# Side-chain swaps in a nanobody against a GIY-YIG domain protein

The nanobody covered a patch of strands, loops and a little helix on its target, a GIY-YIG domain-containing protein from Eubacteriales. The patch mixed greasy side chains with polar and charged ones. All structures and binding effects described here were computed, and none was measured.

Target sequence: MRDKIIRINWNKACLLDEAIASELSNTQGLYYISRVFGNKETSLYLGIATKNNTIRHRLIGHRDSWLRRYRGKIYIRIGHVIYPIKPDSSIIDHAESAILYEQSAVFYKNTSKTKSYSYKDLYRIENEGDIFELKPIIRMHDQE

Starting nanobody: EVQLVESGGGLVQAGGSLRLSCVASGITVSKTLMAWYRQPPGNERDWVATIYRGDTAYADSVKGRFTVSRDNAKNTLYLQMNSLEPEDTATYYCWDLFNDIWGQGTLVTVSS

The predicted pose of the binder on its target:
């Protein structure tokens, strides 16, 4: 059985308002929210922007809602699928589902919303760049 | 220091062709994801084309007319633009995704 691959490049973490201002966020893709409080960085949330939406639009929504209640500094890592190279909403959605299924304990703000993984195709998720608590490789079906 | 410098823009009649260049320094274009974007006057930047390793992708509006390529020996990214239309008028930018570096842009004006 041949694994299909989704490879994601994660840019260096920056502050929430810097991420919103950056052209990196004026795209579809993934975003990884963390907080630094008391010199401790904690992962909060993994999300996506697809279809007629951008990461920037999603981040503004979060800033104006639940994120503004957090003390400390909010950091954003922006992720883009670099393989397959063509932008594809279904691939971005698949990557989010696989990561949340494998790493739900890490993204505990996502735990109030269960993400099920029901895709029939097996994908290997490869995370590169500034990944913090993301696993570098996620296999939805461990067959080596 | 990473720099991207676009060139090759100018005024061209509809139906004509131009080739844009993006010369990179401080990075190796074959080791990163490179893209072309364009910003029409008074509008947001739009994705045009991407090249990473052996793969390319194009926006539907330019597919079949534009070709992205690179010359690794010259560390240069190219955009060949054929069958140009007035709607292609924009400032064209090259972008290094991994380092989040943009060039200064080069203006393309397509007259009818």
């Amino acid at each position: 059985m041949r694994d299909k691959i989704i490879r994601i490049n994660w840019n260096k973490a920056c502050l929430l308002d810097e991420a919103i201002a950056s052209e990196l966020s004026n795209t579809q893709g993934l975003y990884y929210i963390s907080r630094v409080f008391g010199n401790k960085e904690t992962s909060l949330y993994l999300g996506i922007a697809t279809k007629n939406n951008t990461i920037r639009h999603r981040l503004i929504g979060h800033r104006d809602s639940w994120l503004r209640r957090y003390r400390g500094k909010i950091y954003i890592r922006i992720g883009h699928v670099i393989y397959p190279i063509k932008p594809d909403s279904s691939i971005i959605d698949h990557a989010e589902s696989a990561i949340l299924y494998e790493q739900s304990a890490v993204f505990y703000k996502n735990t109030s919303k269960t993400k099920s993984y029901s895709y029939k195709d097996l994908y290997r998720i490869e995370n590169e760049g500034d990944i913090f608590e993301l696993k570098p490789i996620i296999r939805m079906h461990d067959q080596e | 220091e990473v720099q991207l410098v676009e060139s090759g823009g100018g005024l061209v009649q509809a139906g004509g062709s131009l080739r844009l260049s993006c010369v990179a320094s401080g990075i190796t274009v074959s080791k990163t994801l490179m893209a072309w974007y364009r910003q029409p006057p008074g509008n947001e930047r739009d994705w045009v084309a991407t090249i990473y390793r052996g793969d390319t992708a194009y926006a539907d509006s330019v597919k079949g007319r534009f070709t992205v390529s690179r010359d690794n020996a010259k560390n240069t990214l190219y955009l060949q633009m054929n069958s140009l239309e007035p709607e292609d008028t924009a400032t064209y930018y090259c972008w290094d995704l991994f380092n989040d570096i943009w060039g200064q842009g080069t203006l393309v004006t397509v007259s009818s």

Residues are numbered sequentially along each chain, without an antibody numbering scheme. In the starting model, the nanobody's CDR1 and CDR2 loops lay along the target's Ile82, Ile85 and Lys86, while CDR3 reached its Asn9, Asn11, Leu24, His80 and Ile82. Every swap was made in the nanobody, and each design was built from and compared with the best one so far, called the template.

1. Y52F/F98N changed Tyr52 in CDR2 and Phe98 in CDR3. Both rested against the target's Ile82, and Phe98 also touched its Asn9 and made a backbone hydrogen bond to its Asn11. Once the swaps were made, the predicted interaction was severely undermined. No reliable pose emerged. Losing a hydroxyl at one position and a hydrophobic ring at the other could each have contributed.

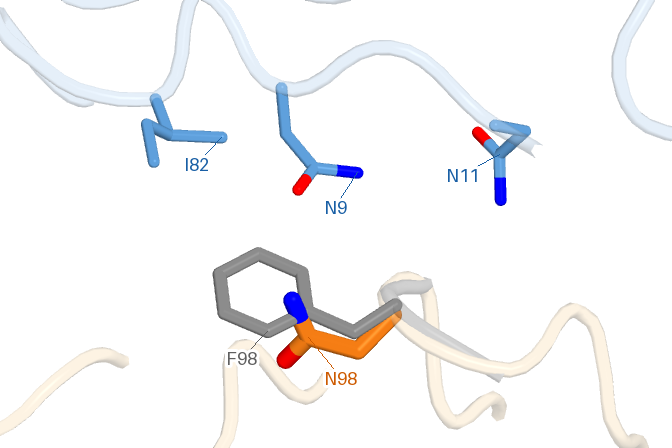
F98N laid onto the template's pose near target Asn9, Asn11 and Ile82, with the old side chain gray, the new one orange and target residues blue. In every panel, a dashed line is a polar contact in that particular model; the description keeps to bonds found in a majority of the models.

2. T56I/F98N replaced the same Phe98, this time along with CDR2's Thr56, which only grazed the target's Ile85. For this pair, the model expected binding to fall steeply, and it could not place the nanobody with confidence. Asn98 was common to both designs so far, suggesting that a polar amide suited this spot poorly, though it was never tested alone.

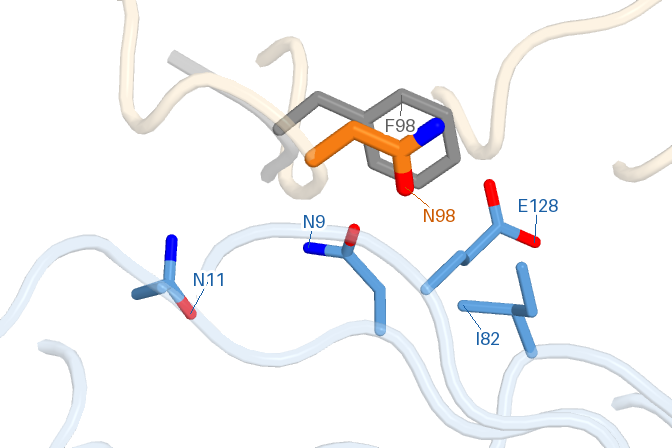
F98N with target Asn9, Asn11, Ile82 and Glu128.

3. Y52V/D55T altered two CDR2 residues: Tyr52, against the target's Ile82, and Asp55, against its Ile85. With these engineered in, the nanobody was predicted to be a far looser partner. Its position was uncertain. Valine is hydrophobic but may have been too short to stand in for the ring, and the effect of removing Asp55's charge could not be separated.

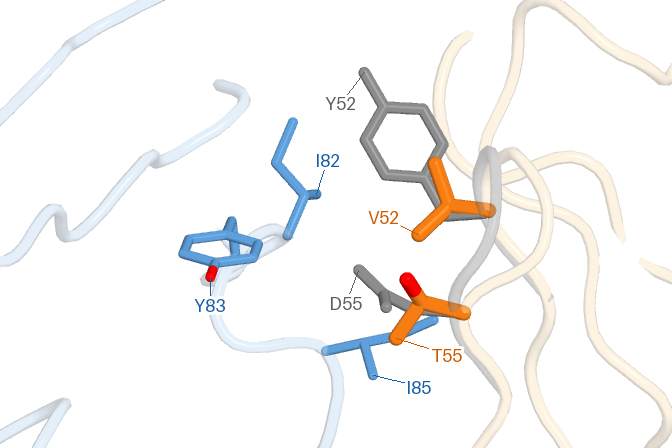
Y52V/D55T laid onto the template's pose, with target Ile82, Tyr83 and Ile85.

4. L33Y/F98P exchanged CDR1's Leu33, which touched the target's Ile82, and Phe98, which met its Asn9, Asn11 and Ile82. In silico, the pair raised affinity, and this design became the template. Tyr33 lay against Ile82. Pro98 gave up that contact but kept the one with Asn9 and the backbone bond to Asn11. The nanobody's Tyr52 gained a hydrogen bond to the target's Arg7, and its Leu97 reached Asn9. Proline may have stiffened CDR3 while tyrosine supplied a broad face for the isoleucine.

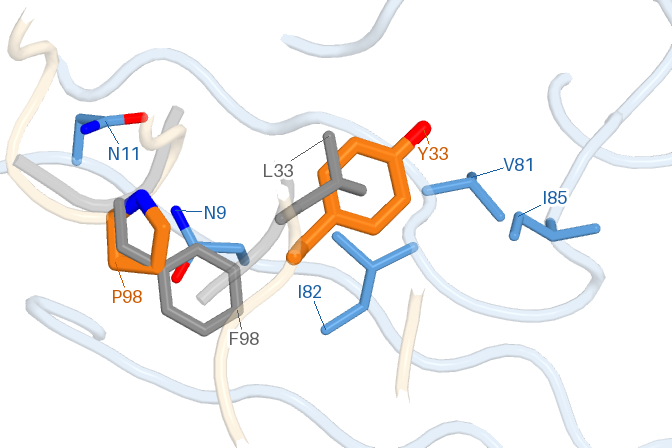
L33Y/F98P with target Asn9, Asn11, Val81, Ile82 and Ile85.

5. Y52V/T56W removed Tyr52, now bonded to the target's Arg7 and touching its Ile82 and Ile85, and enlarged Thr56 at the edge of Ile85. Against the target, this made for a much worse predicted binder. Val52 retained only Ile85, and Trp56, for all its size, merely brushed that residue. A new salt bridge from the nanobody's Arg53 to the target's Glu128 apparently could not make up for the lost contacts.

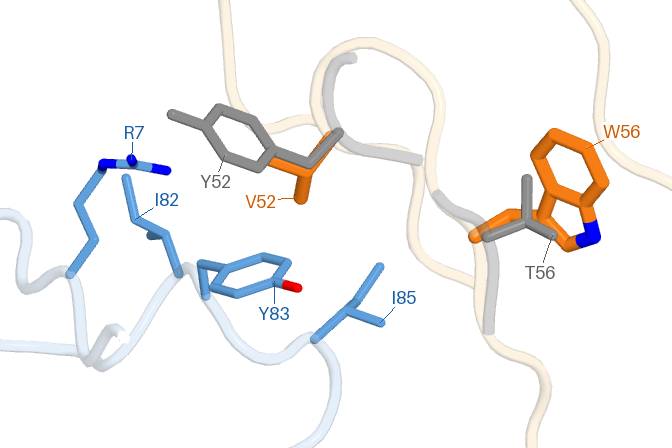
Y52V/T56W with target Arg7, Ile82, Tyr83 and Ile85.

6. Y33L/Y52W replaced both tyrosines lying on the target's Ile82, including the one bonded to its Arg7. Scoring suggested far poorer binding, with no dependable pose. Tryptophan is aromatic, but it is bulkier than tyrosine and lacks the hydroxyl, so it may have fitted badly. The return to leucine at 33 could also have been costly.

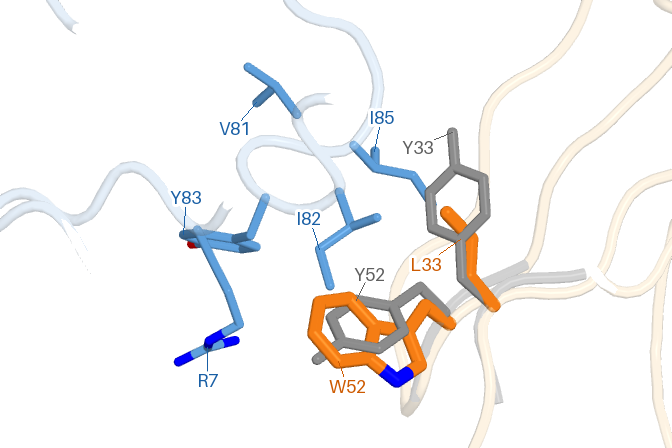
Y33L/Y52W laid onto the template's pose, with target Arg7, Val81, Ile82, Tyr83 and Ile85.

7. Y58L/D100N changed CDR2's Tyr58, in glancing contact with the target's Lys86, and CDR3's Asp100, which leaned on its Leu24. Once both were made, the modelled interaction was strengthened, and the design became the template. Leu58 had no lasting contact, and Asn100 stayed against Leu24. The nanobody's Tyr52 lost the target's Ile85, and its Leu97 lost Asn9, so the contacts did not explain the gain. Possibly a neutral amide was easier than a carboxylate to bury beside leucine.

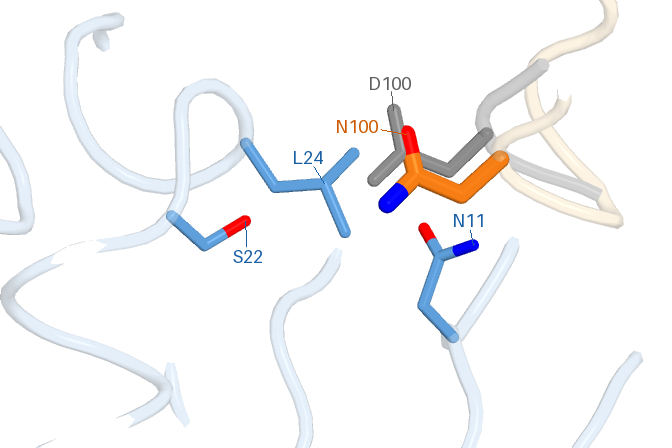
D100N with target Asn11, Ser22 and Leu24.

8. Y52M/P98K took out Tyr52, partner to the target's Arg7 and Ile82, and Pro98, partner to its Asn9 and Asn11. For these swaps, the model expected binding to drop sharply and found no convincing arrangement. Methionine could not replace the hydroxyl's hydrogen bond, and lysine brought charge and flexibility where a rigid ring had been. Either might have been responsible.

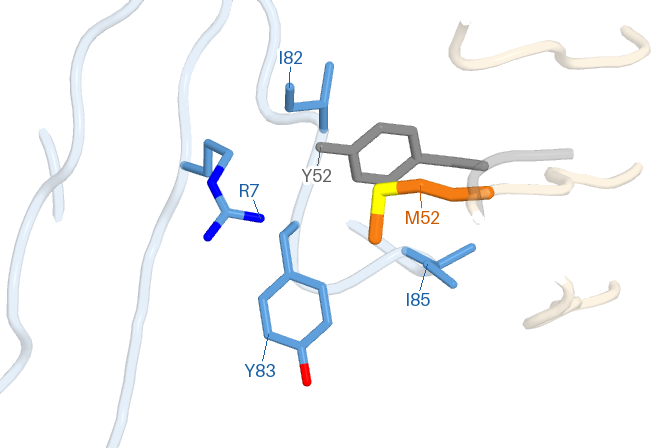
Y52M with target Arg7, Ile82, Tyr83 and Ile85.

9. Y33F/Y52H put other rings in place of the two tyrosines on the target's Ile82, of which Tyr52 also bonded to its Arg7. So engineered, the nanobody was predicted to be a looser partner. Both new rings still met Ile82, but the bond to Arg7 was gone. Keeping the ring contacts may explain why this loss was milder than the others involving position 52.

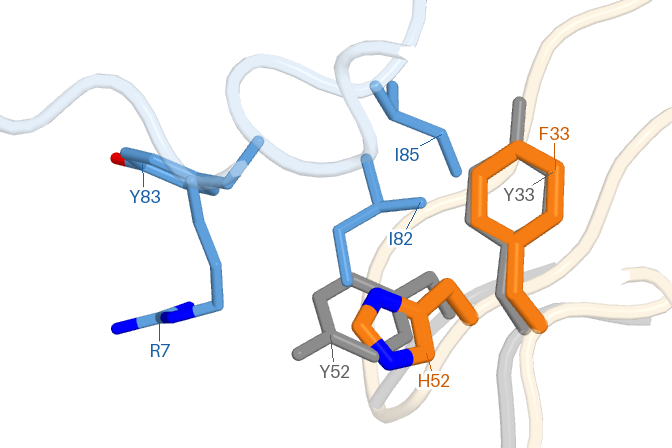
Y33F/Y52H with target Arg7, Ile82, Tyr83 and Ile85.

10. T56E/N100F replaced Thr56, at the fringe of the target's Ile85, and Asn100, against its Leu24. In silico, affinity fell greatly, and no trustworthy pose remained. Phenylalanine beside leucine looks attractive chemically, but there may have been too little room for it. Glutamate also put a charge near a hydrophobic residue, leaving the cause unresolved.

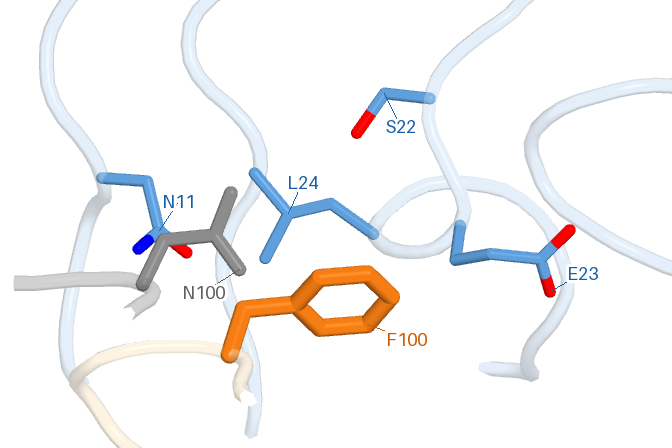
N100F with target Asn11, Ser22, Glu23 and Leu24.

11. I51T/L97I changed CDR2's Ile51, which had no persistent target contact, and CDR3's Leu97, which touched the target's His80 and bonded through its backbone to Asn11. The pair made for a better predicted binder, which became the template. Thr51 skimmed the target's Ile85, and Ile97 kept the backbone bond while leaving His80. Elsewhere, the nanobody's Tyr33 reached Ile85, and its Trp95 and Trp102 settled against the target's Glu23. The benefit may have been indirect, through a small shift in how the loops sat.

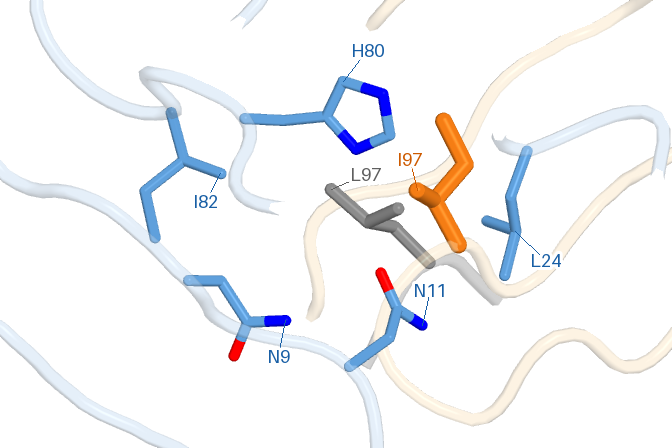
L97I with target Asn9, Asn11, Leu24, His80 and Ile82.

12. Y33H/A57G shrank Tyr33, now spanning the target's Ile82 and Ile85, and CDR2's Ala57, which touched its Ile85 and Lys86. Scoring pointed to much poorer binding, and the pose was unresolved. A smaller, more polar ring and the loss of a methyl group probably left the isoleucines less covered. Glycine may also have loosened the loop.

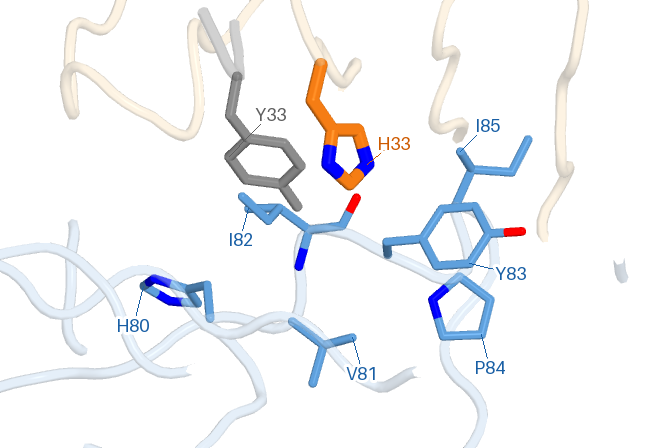
Y33H with target His80, Val81, Ile82, Tyr83, Pro84 and Ile85.

13. Y33L/P98F restored the starting residues in place of Tyr33, on the target's Ile82 and Ile85, and Pro98, on its Asn9 and Asn11. Once they were restored, the predicted interaction was greatly weakened. Leu33 reached only Ile82, and the nanobody's Tyr52 lost its bond to the target's Arg7. Added contacts from Phe98 to the target's Ile82, Ile97 to its His80 and Asn100 to its Ser22 did not compensate. The Arg7 bond had arrived with the Tyr33 and Pro98 pair and now left with it, suggesting that the pair helped position Tyr52.

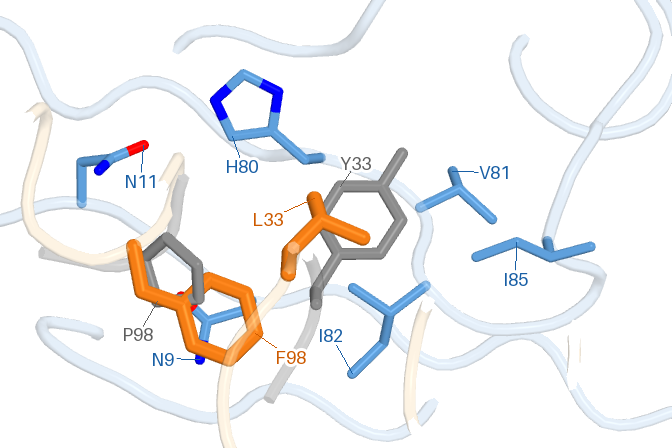
Y33L/P98F with target Asn9, Asn11, His80, Val81, Ile82 and Ile85.

14. Y52V/T56N exchanged Tyr52, still engaging the target's Arg7 and Ile82, and Thr56, marginally in touch with its Ile85. For this combination, the model expected binding to fall a long way and gave no secure pose. Valine at 52 had now fared badly beside three different companion swaps, making the missing tyrosine the likelier cause.

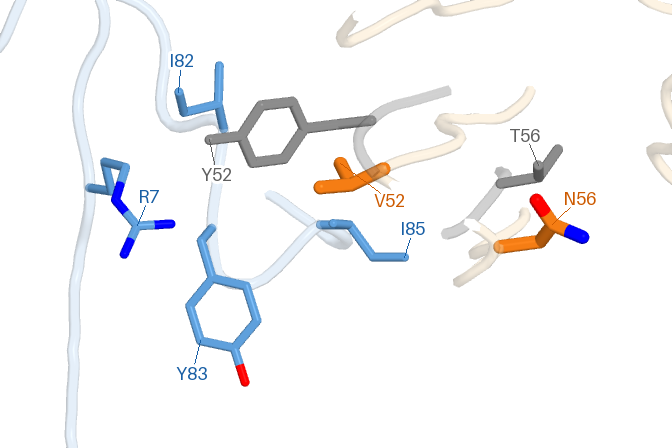
Y52V/T56N with target Arg7, Ile82, Tyr83 and Ile85.

15. Y33D/T50S replaced Tyr33, across the target's Ile82 and Ile85, and CDR2's Thr50, which just reached Ile85. With these built in, the nanobody was modelled as a much looser partner, with no clear placement. A short, charged aspartate was probably a poor match for the isoleucines, although serine's share was unknown.

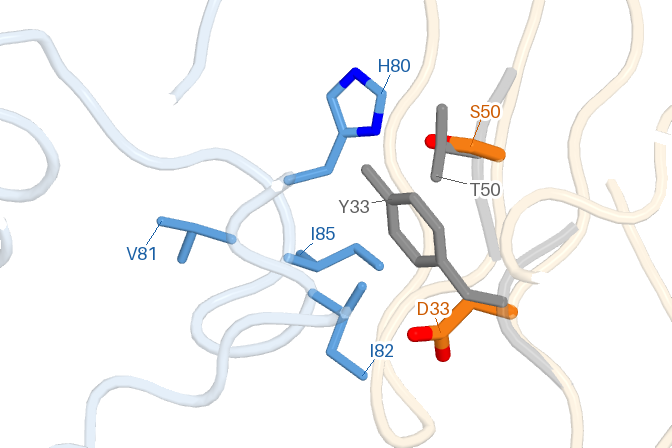
Y33D/T50S laid onto the template's pose, with target His80, Val81, Ile82 and Ile85.

16. Y33M/D55Q changed Tyr33 on the same isoleucines and Asp55 on the target's Ile85. In silico, the swaps lowered affinity substantially, and the model settled on no credible pose. Methionine is hydrophobic but lacks a flat ring and a hydroxyl, so greasiness alone may not have sufficed at 33. The change at 55 could also have mattered.

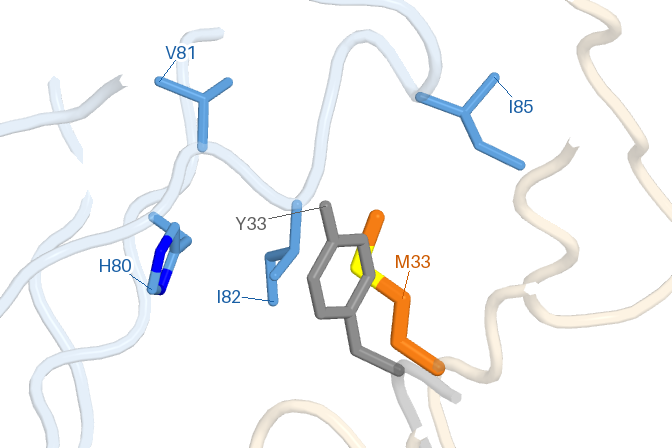
Y33M with target His80, Val81, Ile82 and Ile85.

The best design overall was design 11, carrying L33Y/I51T/Y58L/L97I/F98P/D100N. It had a confidently modelled interface and was predicted to bind far better than the starting nanobody.

Final nanobody: EVQLVESGGGLVQAGGSLRLSCVASGITVSKTYMAWYRQPPGNERDWVATTYRGDTALADSVKGRFTVSRDNAKNTLYLQMNSLEPEDTATYYCWDIPNNIWGQGTLVTVSS

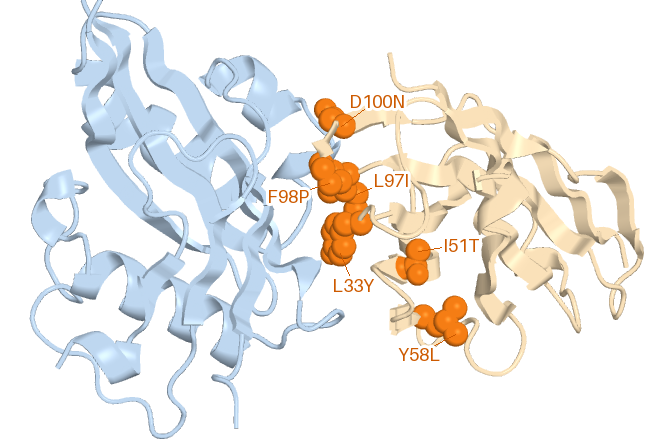
The final complex, with the target pale blue, the nanobody pale orange and side chains that differ from the start shown as orange spheres.

The predictions favored tyrosines at nanobody positions 33 and 52, the first covering the target's Ile82 and Ile85, the second touching Ile82 and hydrogen bonding to Arg7. Asp55 and Ala57 also covered Ile85. In CDR3, they favored Ile97 and a compact Pro98, both bonded through the backbone to the target's Asn11, and a small, neutral Asn100 beside its Leu24. The nanobody's Trp95 and framework Trp102 rested against the target's Glu23. Its Arg53 and Lys63 remained near like charges, the target's Arg7 and Lys86, but were never varied.

Because swaps always came in pairs, these preferences are inferences. The predictions argued most consistently against replacing either tyrosine, even with another ring. They also disfavored designs with asparagine or lysine at 98, phenylalanine at 100, or changes at 55 to 57. Overall, the modelled target preferred tyrosine rings over its isoleucines and modestly sized, uncharged side chains at positions 97, 98 and 100.